Side Chains at the Interface of a Cupin Domain Binder

The target is an (S)-ureidoglycine aminohydrolase cupin domain-containing protein from Chlamydomonadales.

Target sequence: MWEMTPGTKYFECGVIDEICILIEGEVVITDSDGQSETYVGGQAFILPAGFKGTWKTVKPVKKYFAMHFNKA

Starting binder sequence, 84 residues: GPVYLDLSLEEVLDIVFKELQKEEVDEKKALYVKVNGRPYKIKLLMIGGEKWVRIEKMKTGDEFLFQAPEDKEDLRFVLAVILQ

Structure prediction before any mutation:
């Protein structure tokens, strides 16, 4: 279980897609081009491999990450 | 090959959550289930002293690995996202 206080953090994803499963809270994800998307509790979203950007915690977050491995 | 049990999401949740209540999970066991006709392989792992869940969608080979939620309702939500 992951809980985060308000704040903005730069992050980079590795070579694996990740699914963020947001139990509660509010987060704004901004990519390297400055494009933003807001997610709230009850939503899940994908952070693709190689993603670079910021994670802004707007309301305290409870979340889980699932690593997604795609077999070719 | 393995025999798949036709289970609902709720049934999968109950089985997985019960196993997660053990002090350590049995990493040698796998659960083979069909949920709404889709076959999955589910395993539990100990990584760094923590319990983790690995789920494979058997038709595509897609694999998901996540740290096991301790709260049953949190686990339900995570399984609902992955087993769809």
């Amino acid at each position: 279980m992951w809980e985060m206080t308000p704040g903005t953090k730069y992050f980079e994803c590795g070579v694996i897609d990740e699914i963020c499963i947001l139990i509660e809270g509010e987060v704004v994800i901004t990519d390297s081009d400055g494009q933003s998307e807001t997610y709230v509790g009850g939503q899940a979203f994908i952070l693709p491999a190689g993603f670079k950007g910021t994670w802004k915690t707007v309301k305290p977050v409870k979340k889980y990450f699932a690593m997604h491995f795609n077999k070719a | 090959g393995p025999v798949y049990l036709d289970l609902s999401l709720e049934e999968v949740l109950d089985i997985v959550f019960k196993e997660l209540q053990k002090e350590e999970v049995d990493e040698k066991k796998a659960l083979y289930v069909k949920v709404n006709g889709r076959p999955y392989k589910i395993k539990l792992l100990m990584i760094g002293g923590e319990k983790w869940v690995r789920i494979e969608k058997m038709k595509t080979g897609d694999e998901f690995l996540f740290q096991a939620p301790e709260d049953k309702e949190d686990l339900r939500f995570v399984l609902a996202v992955i087993l769809q």

The structures and the effects described here are all computed by prediction, and no experiment has confirmed any of them.

Take the starting design as the first parent sequence. Is the variant with F64H, Q67W and V78A a stronger binder? In the parent sequence, the binder's Phe64, on strand 4, rests against the target's Ile19 and His68. Gln67, on the same strand, only grazes the target's Tyr64. Val78, on helix 2, sits against the target's Ile21 and Tyr64.

Result: No, it is predicted to be a much weaker binder, and the parent sequence stands. The model finds no reliable placement for the three new side chains. A likely factor is the loss of nonpolar surface at positions 64 and 78, but the three replacements are not separated.

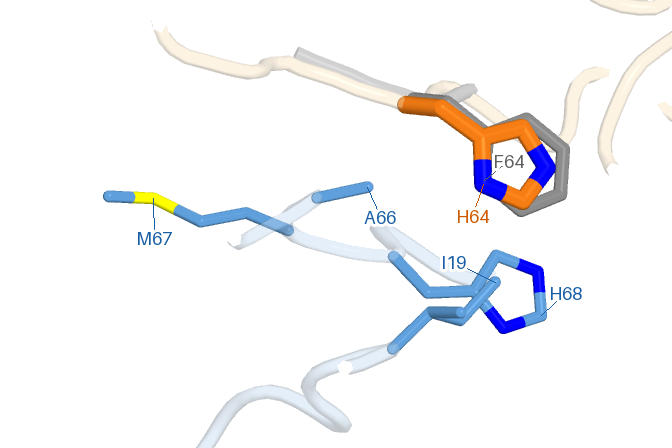
Binder replacement F64H beside the target's Ile19, Ala66, Met67 and His68, with the old side chain in gray, the new one in orange and the target's residues in blue. Here and below, any dashes link polar atoms that lie close in one sampled model; some don't hold up in repeat predictions, and the text doesn't count them.

Would the variant with L5M and R54L be a stronger or a weaker candidate for binding the target? Leu5 lies in a loop near the start of the binder, and Arg54 is on strand 3. Neither holds a lasting contact with the target.

Result: Stronger, the prediction suggests. Both replacements carry forward into the parent sequence. Met5 and Leu54 also make no lasting contact with the target, so the contacts do not explain the gain, and nothing here shows which replacement matters.

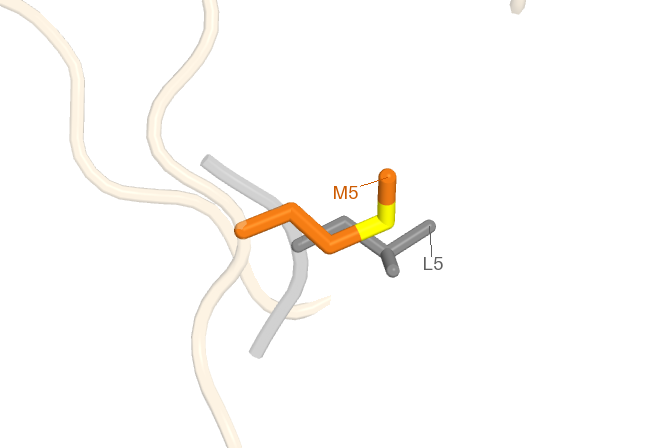
Binder replacement L5M, with no target residue close enough to be drawn.

Is the F77Q variant predicted to bind the target more strongly? Phe77 is on helix 2, where its aromatic ring lies against the target's Ile21, Ile23 and Gly42.

Result: No, it appears comparable, so the parent sequence keeps Phe77. In the model Gln77 touches only Ile23. Glutamine is polar, yet its chain still has nonpolar carbons that can rest on an isoleucine, which may be why so little changes.

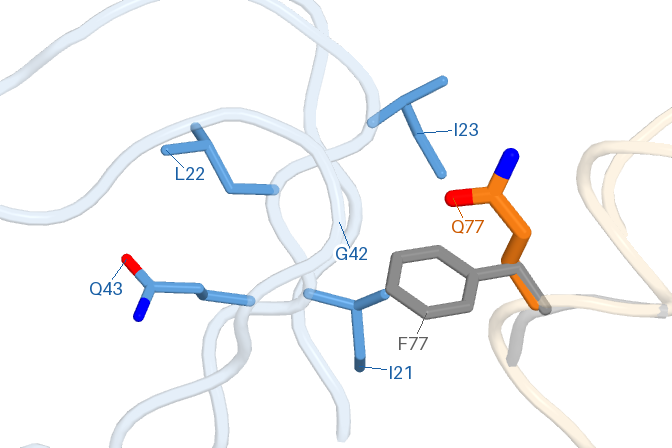
Binder replacement F77Q beside the target's Ile21, Leu22, Ile23, Gly42 and Gln43.

Is the F66Q variant a stronger binder? Phe66 is on strand 4, and its ring covers the target's Ala66, a small nonpolar residue that happens to share its number.

Result: No, it is predicted to be a weaker binder, and Phe66 stays. Gln66 still sits against Ala66. The probable reason is polarity: an amide gains less than an aromatic ring does from lying on a nonpolar methyl group.

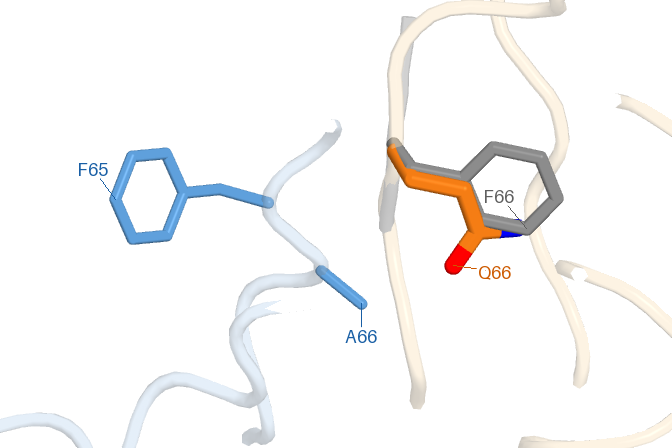
Binder replacement F66Q beside the target's Phe65 and Ala66.

Would the D74P variant be a stronger or a weaker candidate for binding the target? Asp74 is on helix 2. Its negative charge forms a salt bridge with the target's Lys62, and it also hydrogen-bonds to the target's Tyr64 and lies against Tyr64 and Ile23.

Result: Much weaker, the prediction suggests, and Asp74 stays. The model no longer places this region reliably. Proline has no charge to offer Lys62, which probably contributes. It also fits poorly within most helices, so the two effects cannot be told apart here.

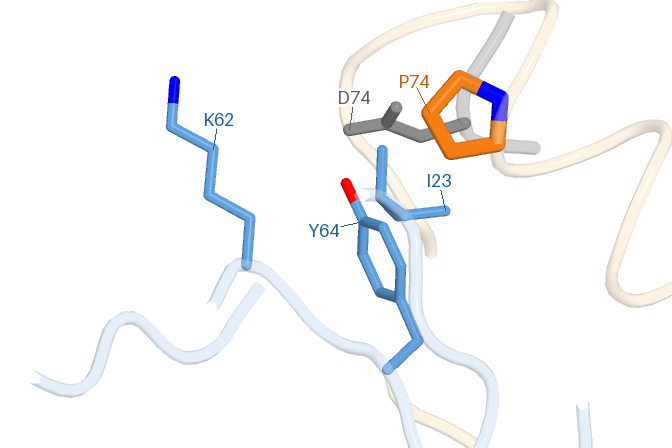
Binder replacement D74P beside the target's Ile23, Lys62 and Tyr64.

Is the L13A variant predicted to bind the target more strongly? Leu13 is on helix 1 and has no lasting contact with the target.

Result: Yes, it appears to bind more strongly, and L13A joins the parent sequence. Ala13 does not touch the target either. Elsewhere, the binder's Glu70 now forms a salt bridge with the target's Lys62, and its backbone hydrogen-bonds to the target's Tyr64. Those contacts may help, though the model does not show how a change on helix 1 would bring them about.

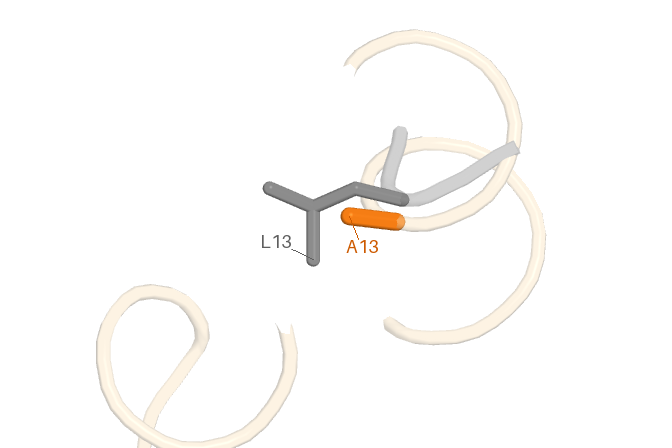
Binder replacement L13A, with no target residue close enough to be drawn.

Is the variant with L65V, E70I and D71N a stronger binder? Leu65, on strand 4, pairs backbone to backbone with the target's Met67 and rests against Met67 and Phe69. Glu70, in the following loop, has the salt bridge with Lys62 and the backbone hydrogen bond to Tyr64. Its neighbor Asp71 only grazes Lys62.

Result: No, it is predicted to bind about as well, and the parent sequence is unchanged. Val65 keeps every contact of Leu65, plausibly because it is also nonpolar. Ile70 loses the salt bridge but keeps the backbone hydrogen bond, and now touches the target's Met1. Asn71 has no lasting contact. Asp74's salt bridge with Lys62 also disappears from the model, so the loss of these charge pairs does not show up as a clear penalty here.

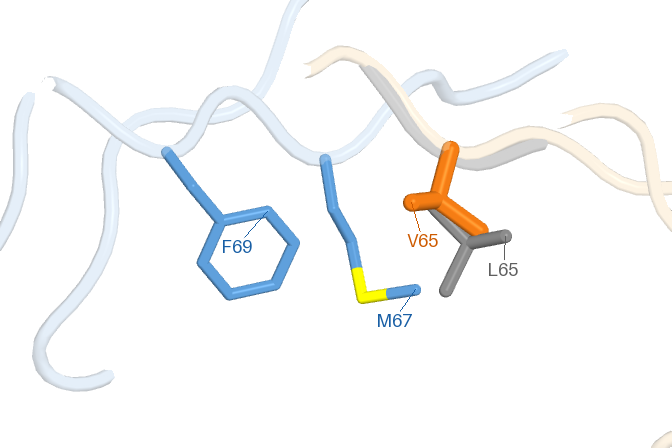
Binder replacement L65V beside the target's Met67 and Phe69.

Would the variant with E63S, P69D and D74L be a stronger or a weaker candidate for binding the target? Glu63, on strand 4, pairs backbone to backbone with the target's Phe69 and lies against it. Pro69, in the loop after that strand, rests on the target's Tyr64. Asp74 has its salt bridge with Lys62 and its hydrogen bond to Tyr64.

Result: Much weaker, the prediction suggests, and none of the three is kept. No reliable placement emerges for the new side chains. Leucine at position 74 cannot pair with the positive charge of Lys62, which may be part of the cause, but the trio does not isolate it.

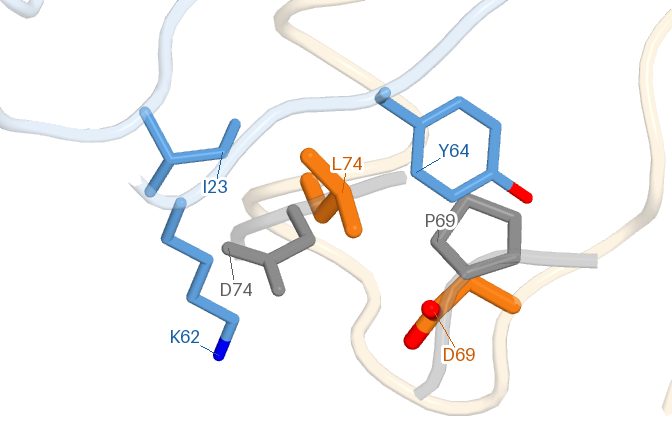
Binder replacements D74L and P69D beside the target's Ile23, Lys62 and Tyr64.

Is the variant with V81A and I82M predicted to bind the target more strongly? Both positions are near the end of helix 2. Val81 sits against the target's Ile21 and Ala44, while Ile82 just brushes the target's Ala66.

Result: No, it appears to bind much more weakly, and the parent sequence stands. Ala81 now only skims Ile21 and Ala44, while Met82 reaches Ile19, Ile21 and Ala66. The added methionine contacts do not rescue the pair. Alanine's smaller nonpolar surface is a possible reason, though the two replacements are not tested apart.

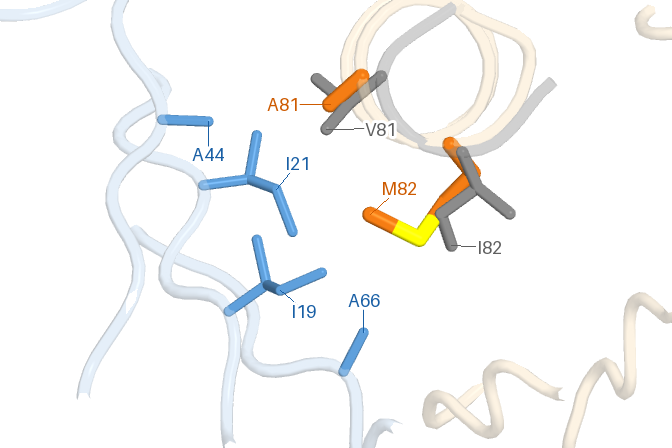
Binder replacements V81A and I82M beside the target's Ile19, Ile21, Ala44 and Ala66.

Is the variant with D6V, L31I and F77Q a stronger binder? Asp6, in a loop, and Leu31, on strand 1, have no lasting contact with the target. Phe77, on helix 2, lies against Ile21, Ile23 and Gly42.

Result: Yes, it is predicted to be stronger, and all three replacements enter the parent sequence. Val6 and Ile31 still do not touch the target, and Gln77 again meets only Ile23. F77Q alone looked comparable in an earlier parent sequence, so the gain may depend on D6V, L31I or the combination. The contacts do not settle which.

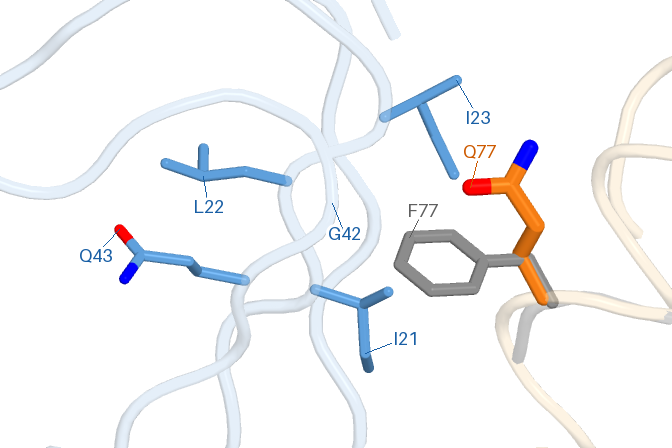
Binder replacement F77Q beside the target's Ile21, Leu22, Ile23, Gly42 and Gln43.

Would the variant with E63Y, F64M and F66Y be a stronger or a weaker candidate for binding the target? All three positions are on strand 4. Glu63 pairs with and rests against Phe69, Phe64 lies against Ile19 and His68, and Phe66 covers Ala66.

Result: Much weaker, the prediction suggests, so the parent sequence is unchanged. Yet Tyr63, Met64 and Tyr66 keep the listed contacts of the residues they replace. The only recorded loss is between the binder's Leu65 and the target's Phe69. That seems too little to explain so large a drop, and the cause stays open.

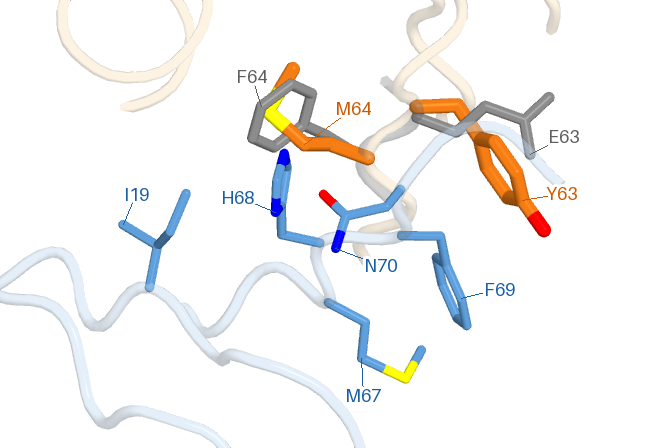
Binder replacements E63Y and F64M beside the target's Ile19, Met67, His68, Phe69 and Asn70.

Is the variant with F66Q and Q77M predicted to bind the target more strongly? Phe66 covers Ala66, and Gln77, now part of the parent sequence, touches Ile23.

Result: No, it appears to bind more weakly, and neither replacement is kept. Met77 regains contact with Ile21, Ile23 and Gly42. The side chain of Gln66 hydrogen-bonds to the backbone of the target's Phe65, and the binder's Gln67 gains contacts with that same residue. Leu65 loses touch with Phe69. F66Q alone was also predicted weaker, so the loss of a nonpolar ring over Ala66 remains a fair inference, while the effect of Q77M is unresolved.

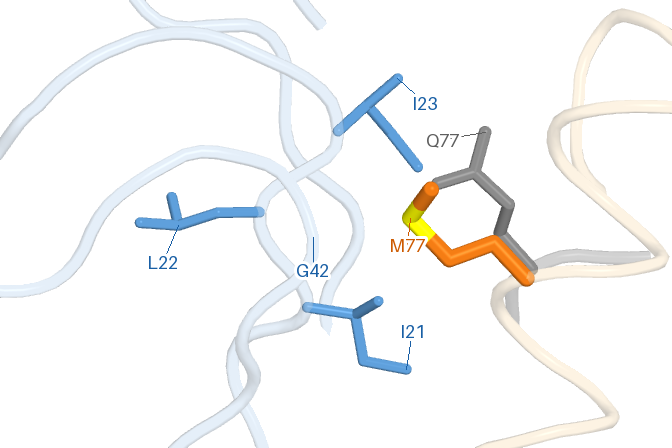
Binder replacement Q77M beside the target's Ile21, Leu22, Ile23 and Gly42.

Is the variant with E63P and F64L a stronger binder? Glu63 pairs with the target's Phe69 through its backbone and rests against it. Phe64 lies against Ile19 and His68.

Result: No, it is predicted to be a much weaker binder, and the parent sequence stands. Pro63 keeps its contacts with Phe69 and adds Lys71. Leu64 still meets His68 but loses Ile19, perhaps because leucine is smaller than phenylalanine. The side chain of Asp62 also loses its hydrogen bond to the backbone of Lys71. The pair does not show which change costs most.

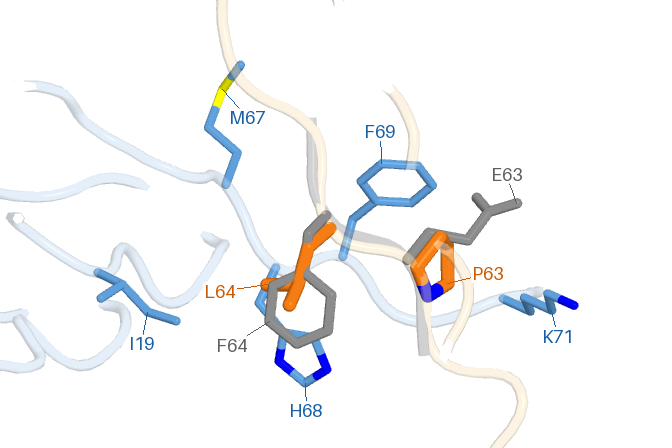
Binder replacements E63P and F64L beside the target's Ile19, Met67, His68, Phe69 and Lys71.

Would the variant with F64R, P69E and I82L be a stronger or a weaker candidate for binding the target? Phe64 lies against Ile19 and His68, Pro69 rests on Tyr64, and Ile82 barely reaches Ala66.

Result: Much weaker, the prediction suggests, and all three are dropped. The model gives no dependable placement for them. Arginine puts a positive charge where a nonpolar ring had rested on Ile19, a likely contributor within an unseparated trio.

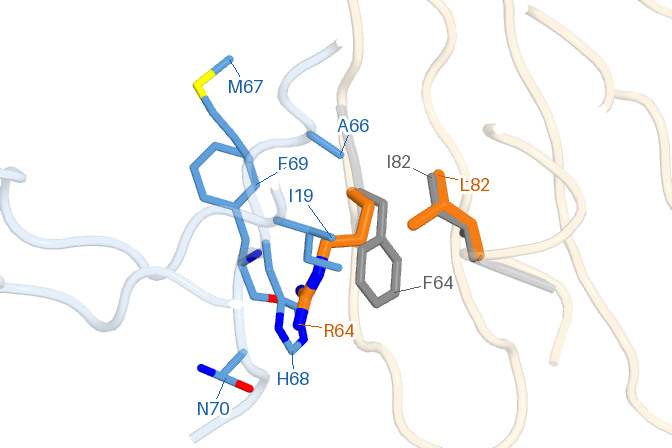
Binder replacements F64R and I82L, laid onto the earlier design's pose, beside the target's Ile19, Ala66, Met67, His68, Phe69 and Asn70.

Is the variant with L65M, F66Y and D74N predicted to bind the target more strongly? Leu65 pairs with Met67 and rests against Met67 and Phe69. Phe66 covers Ala66. Asp74 has its salt bridge with Lys62 and its hydrogen bond to Tyr64.

Result: No, it appears to bind much more weakly, and the parent sequence is unchanged. Again the new side chains have no trustworthy placement. Asparagine is close to aspartate in size but carries no charge, so a lost attraction to Lys62 may contribute. The other two replacements could matter as well.

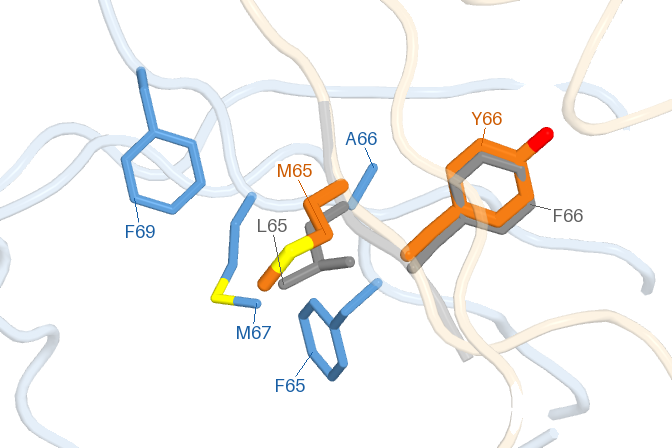
Binder replacements L65M and F66Y beside the target's Phe65, Ala66, Met67 and Phe69.

Is the variant with F64K, L65I and E70Y a stronger binder? Phe64 lies against Ile19 and His68, and Leu65 pairs with Met67 and touches Met67 and Phe69. Glu70 has its salt bridge with Lys62 and its backbone hydrogen bond to Tyr64.

Result: No, it is predicted to be a much weaker binder, and the parent sequence stays as it is. The model offers no reliable placement here either. Lysine, like arginine, brings a positive charge to a spot where a nonpolar ring had sat, a plausible but unisolated cause.

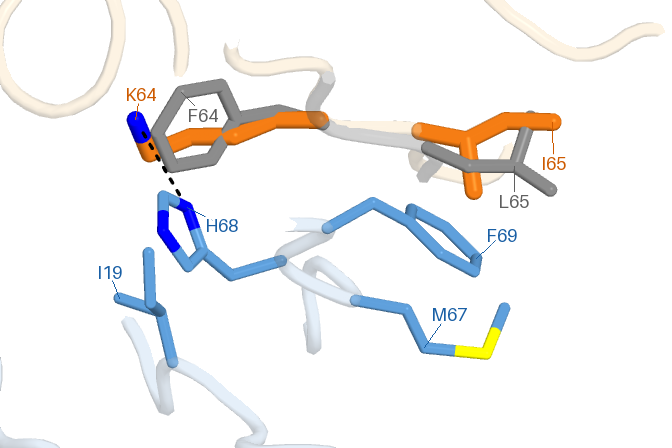
Binder replacements L65I and F64K beside the target's Ile19, Met67, His68 and Phe69.

The overall best design is therefore the parent sequence that carries L5M, D6V, L13A, L31I, R54L and F77Q. It is predicted to bind far more strongly than the starting design.

Final binder sequence: GPVYMVLSLEEVADIVFKELQKEEVDEKKAIYVKVNGRPYKIKLLMIGGEKWVLIEKMKTGDEFLFQAPEDKEDLRQVLAVILQ

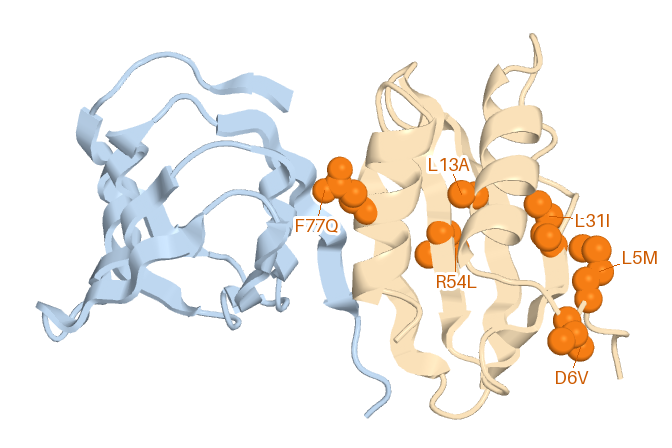
The whole final complex, with the target in pale blue, the binder in pale orange and the side chains that differ from the start shown as orange spheres.

What does this target want from a binder? The predictions favor a strand that runs from Asp62 to Phe66 and lies along the target's Ala66 to Lys71, with helix 2 set against Ile21, Ile23, Ala44, Lys62 and Tyr64. At position 66 they favor phenylalanine: glutamine alone is predicted weaker, and tyrosine appears only in groups that fall far. At position 74 they favor aspartate, facing Lys62 and Tyr64. Proline alone costs a great deal there, and leucine and asparagine appear only in groups that do badly.

Other preferences are less certain because the replacements came together. Phenylalanine at 64 looks worth keeping, since histidine, methionine, leucine, arginine and lysine all sit in much weaker groups. The same caution covers Glu63, Pro69, Val78 and Val81. Position 65 seems to accept valine as well as leucine, and position 70 can apparently lose its charge, as both changes occur in a comparable trio. Position 77 tolerates glutamine. The predictions advise against polar or charged side chains over the target's nonpolar patches, and against giving up the negative charge at 74. They also suggest looking beyond the interface, because every predicted gain includes a replacement that never touches the target.